The binder covers a mostly helical surface of a SiaC family regulatory phosphoprotein domain-containing protein from the Bacteroidota/Chlorobiota group, where aromatic and aliphatic side chains lie among charged ones.

Target sequence: MENLIIEGVKSTYFTPQVIFNAETGECSITGESYLEDTWDFYRPILGWLKQYAEEVKNPVTFTFDLTYYNTSSSKCFLDIVKQLKEYQDAGGSVVINWKHPEDDDDIREEAEDYKNFLNIDINIISY

The binder is a nanobody, numbered sequentially rather than by an antibody scheme, and it starts as: QVQLVESGGGLVQPGGSLRLSCAASGFTSSIYDAGWYRQAPGKQRELVARFFVWRKSTYADSVKGRFTISGDNAKNTVYLQMNSLKPEDTAVYYCNADQGFGEGFDDEYEYWGQGTQVTVSS

Modelled complex:
Amino acid sequence: MENLIIEGVKSTYFTPQVIFNAETGECSITGESYLEDTWDFYRPILGWLKQYAEEVKNPVTFTFDLTYYNTSSSKCFLDIVKQLKEYQDAGGSVVINWKHPEDDDDIREEAEDYKNFLNIDINIISY
Amino acid sequence: QVQLVESGGGLVQPGGSLRLSCAASGFTSSIYDAGWYRQAPGKQRELVARFFVWRKSTYADSVKGRFTISGDNAKNTVYLQMNSLKPEDTAVYYCNADQGFGEGFDDEYEYWGQGTQVTVSS
Repeated sequence: MENLIIEGVKSTYFTPQVIFNAETGECSITGESYLEDTWDFYRPILGWLKQYAEEVKNPVTFTFDLTYYNTSSSKCFLDIVKQLKEYQDAGGSVVINWKHPEDDDDIREEAEDYKNFLNIDINIISY
Repeated sequence: QVQLVESGGGLVQPGGSLRLSCAASGFTSSIYDAGWYRQAPGKQRELVARFFVWRKSTYADSVKGRFTISGDNAKNTVYLQMNSLKPEDTAVYYCNADQGFGEGFDDEYEYWGQGTQVTVSS
């Protein structure tokens, strides 16, 4: 299957850079996420992960590297982590990294909330 | 078809309590978050409380300590417990809700109910 590569946008709305590598299973979402039609942006991302889990079935390393996001984006992140949990529960190998600026407790707390809600390990990385 | 139905409104004396319910039907997955908004005649709709399945709930300053929002995943229902009601709480209360990732997610992120009237009158 093909890689998923989406360049970030910084305009009246913000979308992150998306780099999903089908050969290595290395996936990242980097930057800022603030837009009105959030689901329309994240639907292909979730579709790609579903296809990868069904067809390729290789290890996935997923990194969230975000500096700002709204609540609608956070719901999409929850869906991503839930889908990764489902893959892991089905026998897949999943590593989730969540990066946050050291002075941003709200971004760190989000990952802790996902970890607790979904009962999945997330490597929380301060920088 | 996705539908939200509010219930539990009515007439109550100041200091009284009401429990609003918002029942969701037609969702293909669980409610991820839901909110209660209110609109008094001649005023703009305002957020009262939001429930999240993964985060702590949030409240408008005017209702903190008096109102509690909670969810029941098994019933796809969100509740607003309103205690120590005041005349200024009089409004039509609207529920909105959103579901997690699912096939057929439409162009709109959230669904709204038709509203339930709460009247606090001495």

All structures are computer models, and every effect on binding is predicted from them rather than measured.

Initially, binder Y32 in CDR1 meets target L78 and D79. CDR2 reaches target T71, E110, Y114 and F117, while CDR3 covers target W39. Binder D33 and D98 both form salt bridges with target K75. Each trial mutates the incumbent, the best design so far.

## Trial 1: V53P+Q99E

V53P+Q99E ranks lower than the start. Binder V53 rests against target F117, Q99 has no consistent partner, and the variant cannot be placed reliably. Proline may distort CDR2, but the two mutations cannot be separated here.

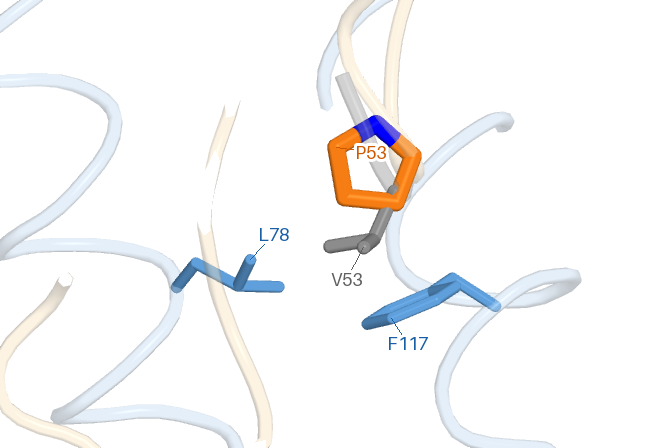
V53P near target L78 and F117, with the old side chain gray, the new one orange and target residues blue. These views use one predicted model apiece and draw its polar contacts as dashes; some don't hold up in repeat predictions, and the text doesn't count them.

## Trial 2: W54F

W54F is predicted to diminish binding. In CDR2, the tryptophan sits among target K75, L78, Y114 and F117 and hydrogen-bonds to E110. Phenylalanine is smaller and lacks the ring NH, which may explain why no dependable binding geometry emerges.

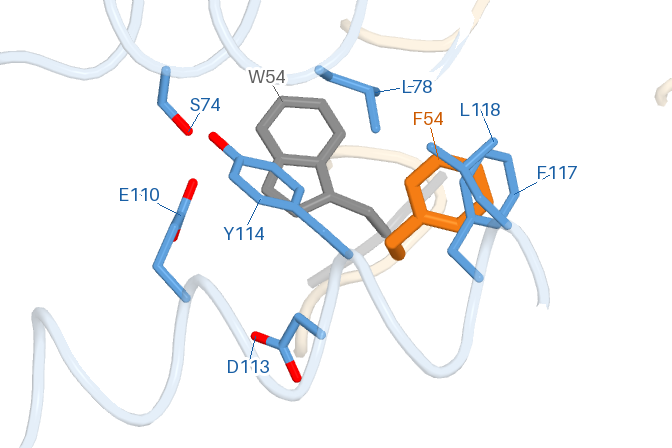
W54F laid onto the earlier pose, near target L78, E110, Y114 and F117.

## Trial 3: F52S

For F52S, the predicted effect is strongly negative. Binder F52 in CDR2 leans on target T71, and with serine the complex becomes uncertain. That modest contact hardly explains so large a loss, so the ring may also support the loop.

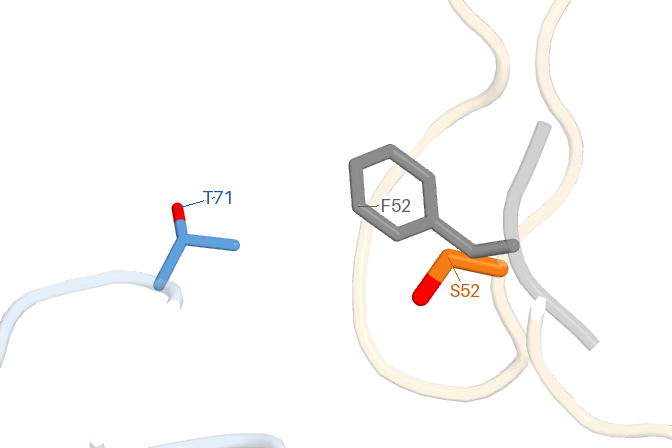
F52S beside target T71.

## Trial 4: Y32K

Y32K is predicted to be deleterious. The tyrosine lies against target L78 and D79, hydrogen-bonding to the latter. Lysine could in principle pair with that aspartate, yet the variant finds no convincing placement, suggesting that charge cannot replace the ring.

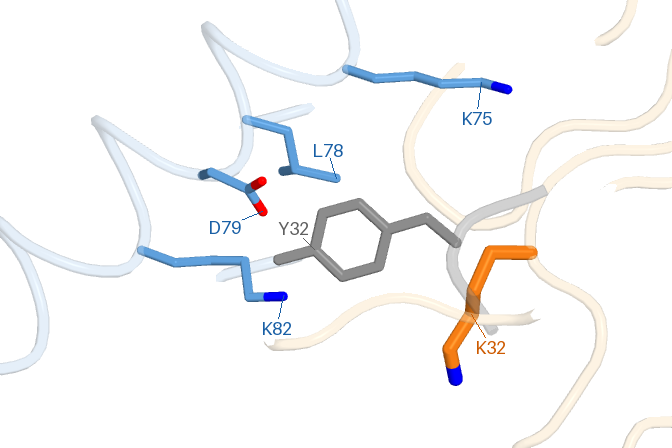
Y32K near target K75, L78, D79 and K82.

## Trial 5: V53I

V53I is predicted to boost binding and enters the incumbent. Both side chains contact target F117. Isoleucine keeps valine's branched shape and adds a carbon, probably fitting the aromatic surface more closely.

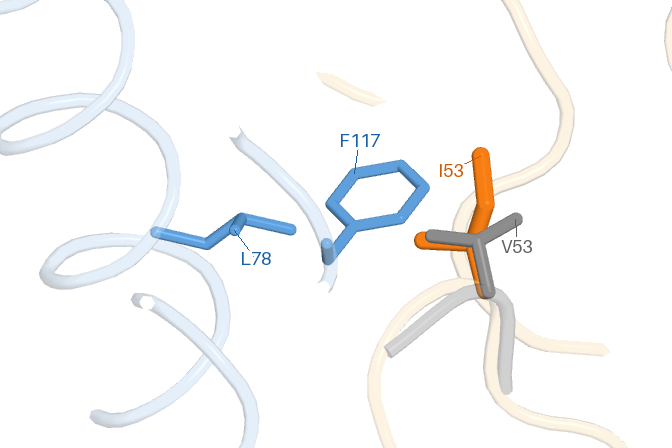
V53I beside target L78 and F117.

## Trial 6: F101A+E108D

F101A+E108D ranks far lower. In the incumbent's CDR3, F101 nestles against target W39 and L46 while its backbone hydrogen-bonds to D79; binder E108 only grazes W39. The variant's position is unresolved. Losing the ring is the larger chemical change, but this pair alone cannot assign blame.

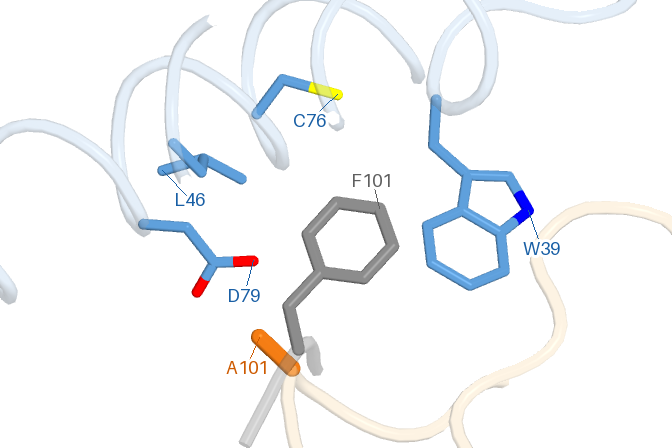
F101A laid onto the earlier pose, near target W39, L46, C76 and D79.

## Trial 7: E103D

E103D is predicted to be neutral and is not kept. This CDR3 glutamate has no stable target contact. The shorter aspartate brushes target E36, D37 and T38 in a shifted pose, apparently too lightly to matter.

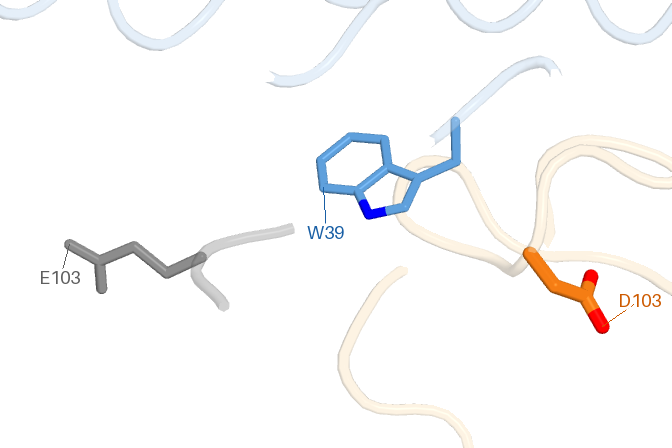
E103D near target W39, with the old binder laid onto the new pose.

## Trial 8: G100R+Y109R

The predicted effect of G100R+Y109R is negative. In CDR3, position 100 trades a faint contact with target D79 for one with W39, and position 109 has no steady partner before or after. Binder F101 gains contact with target K75, but binder Y32 loses K75 and D79, including its hydrogen bond. The cost may therefore be indirect.

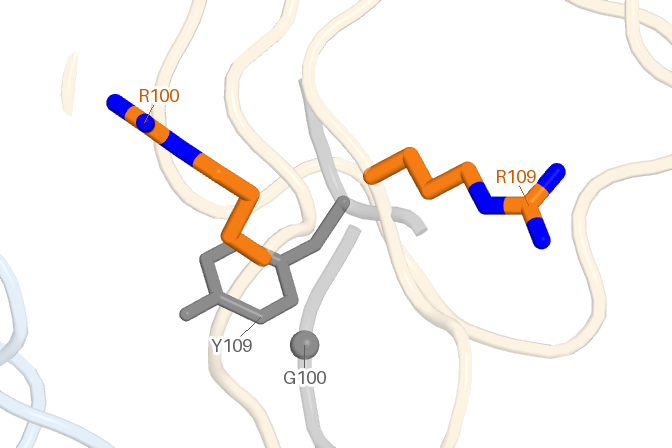
G100R+Y109R, with the old binder laid onto the new pose.

## Trial 9: F101A

F101A alone is predicted to be highly deleterious. Without the ring that meets target W39 and L46, the model cannot settle on a complex. This mutation is thus enough to produce a loss like that in trial 6.

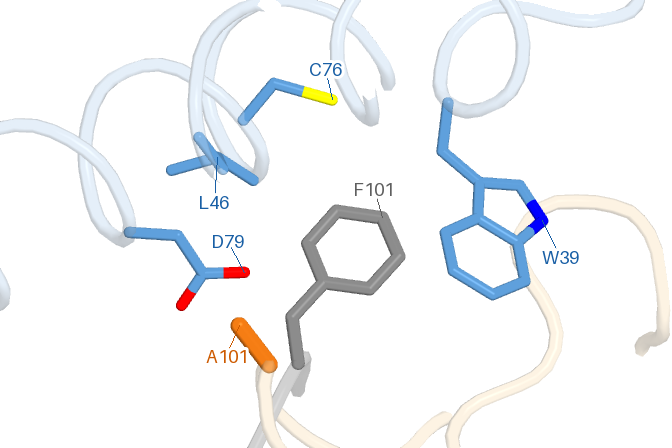
F101A overlaid on the earlier pose, beside target W39, L46 and D79.

## Trial 10: D33I+F101A

D33I+F101A ranks higher, and both mutations are carried forward. In CDR1, isoleucine replaces the salt bridge to target K75 with nonpolar contact against the same residue. Binder A101 still touches target W39 and keeps the backbone hydrogen bond to D79, while binder Q99 gains a backbone hydrogen bond to K75.

Comparison with trial 9 shows that D33I more than compensates for F101A, although its effect beside the original phenylalanine is untested. Lysine has a long hydrocarbon stem, and covering it may steady the interface enough to make that ring dispensable.

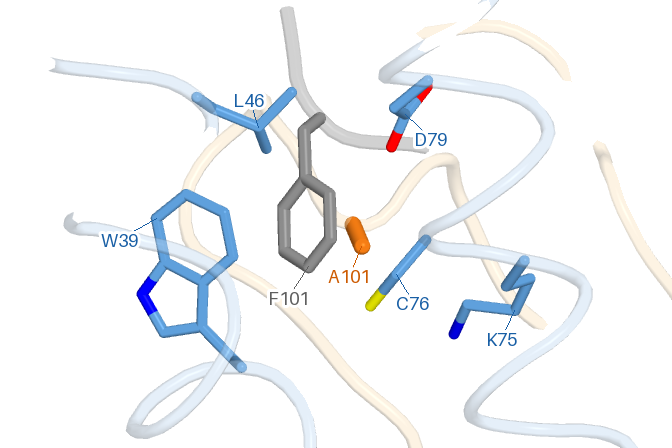
F101A near target W39, L46, K75 and D79.

## Trial 11: Y32K

On the new incumbent, Y32K is predicted to diminish binding sharply. Lysine keeps contact with target K75 and forms a salt bridge to D79, but gives up L78. The binder shifts, and its Q99 and A101 lose their backbone hydrogen bonds. The new charge pair apparently cannot repay these losses.

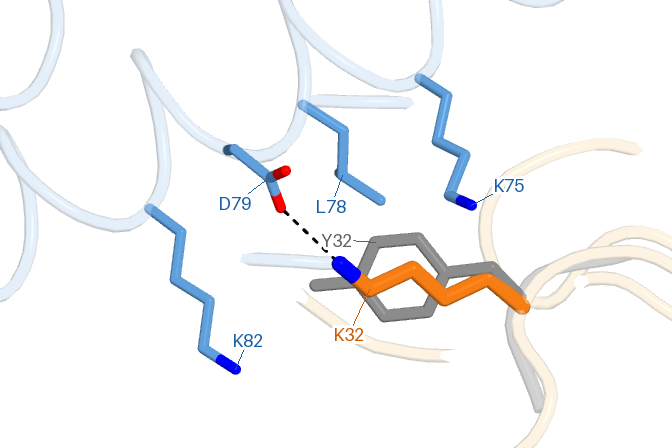
Y32K among target K75, L78, D79 and K82.

## Trial 12: I53K+D106E

I53K+D106E has a negative predicted effect. Binder K53 still lies against target F117, whereas position 106 in CDR3 loses target W39. Binder Y32, F52 and R55 gain contacts with target F117, T71 and D113 respectively, but hydrogen bonds from binder Y32, Q99 and A101 disappear. Those bonds may outweigh the added packing, though neither mutation is isolated.

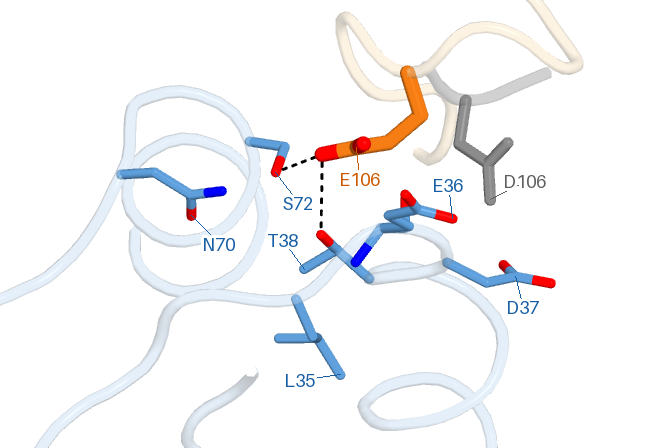
D106E near target E36, D37, T38 and N70, with the old binder laid onto the new pose.

## Trial 13: R55S+D107Y

R55S+D107Y ranks far below the incumbent. Binder R55 in CDR2 hydrogen-bonds to target S74 and forms a salt bridge with E110, while D107 in CDR3 has no regular partner. No reliable complex results. Serine lacks arginine's reach and charge, a plausible cause, although D107Y may contribute.

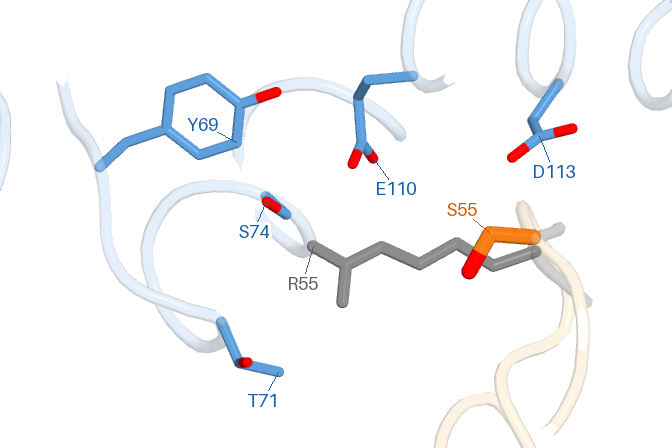
R55S laid onto the earlier pose, near target T71, S74, E110 and D113.

## Trial 14: W54F

In this background, W54F is predicted to be strongly deleterious. Tryptophan now contacts target S74 as well as K75, L78, Y114 and F117, and still hydrogen-bonds to E110. Phenylalanine again leaves the placement uncertain, so aromatic character alone seems insufficient.

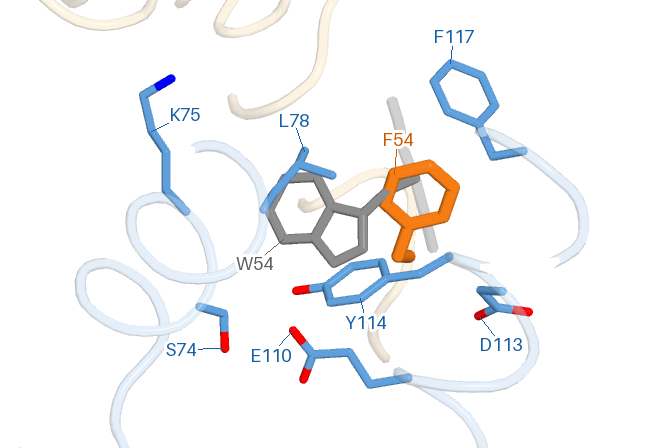
W54F among target K75, L78, E110, Y114 and F117.

## Trial 15: W54V

With W54V, the predicted effect is large and negative. Valine is hydrophobic but can neither span the same pocket nor donate a side-chain hydrogen bond to target E110, and no trustworthy pose appears. Both replacements sacrifice size and bonding together, so their shares remain unknown.

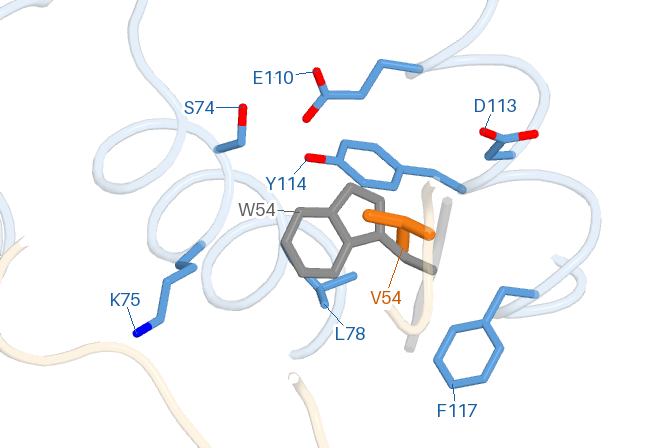
W54V among target K75, L78, E110, Y114 and F117.

## Trial 16: D98E

D98E is predicted to be beneficial and is kept. In the preceding incumbent, this CDR3 aspartate only skims target K75. Glutamate, one carbon longer, forms a salt bridge with it. The pose also shifts, bringing binder F105 against target L46 and K50, so the gain may reflect both charge pairing and packing.

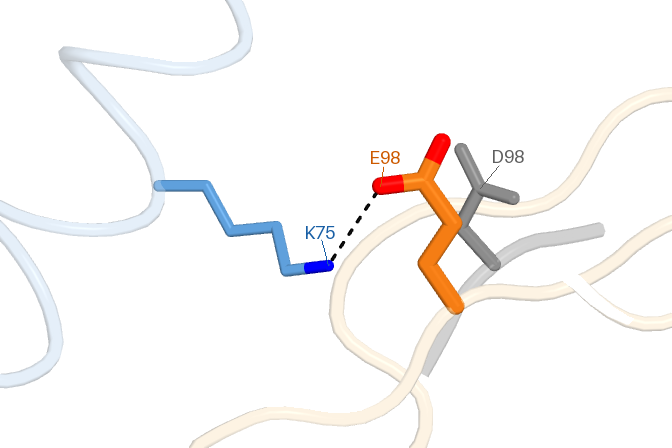
D98E beside target K75.

## What the target wants

The best design carries D33I+V53I+D98E+F101A and ranks far higher than the start, with a confidently predicted interface.

Final sequence: QVQLVESGGGLVQPGGSLRLSCAASGFTSSIYIAGWYRQAPGKQRELVARFFIWRKSTYADSVKGRFTISGDNAKNTVYLQMNSLKPEDTAVYYCNAEQGAGEGFDDEYEYWGQGTQVTVSS

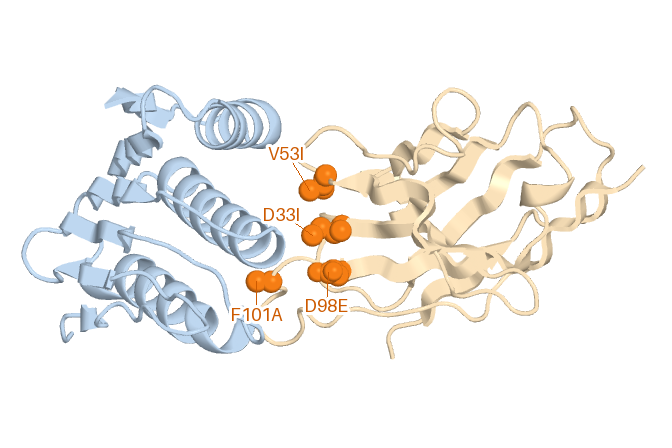
The final complex, with the target pale blue, the binder pale orange and side chains that differ from the start as orange spheres.

The predictions favor surrounding target K75 with two kinds of chemistry: nonpolar contact from binder I33 and a long acidic side chain at binder 98. Nearby, they favor tyrosine at binder 32, which both covers target L78 and hydrogen-bonds to D79.

In CDR2, they favor isoleucine at 53 against target F117 and tryptophan at 54 in the pocket lined by target L78, Y114 and F117. Binder F52 is worth keeping, as probably is R55 opposite target E110. In CDR3, A101 and F105 cover target W39, though alanine at 101 is favored only alongside I33.

They argue against shrinking binder W54 or F52 and against lysine at 32. They also disfavor changes that trade away the hydrogen bonds to target K75 and D79, even when new contacts appear elsewhere.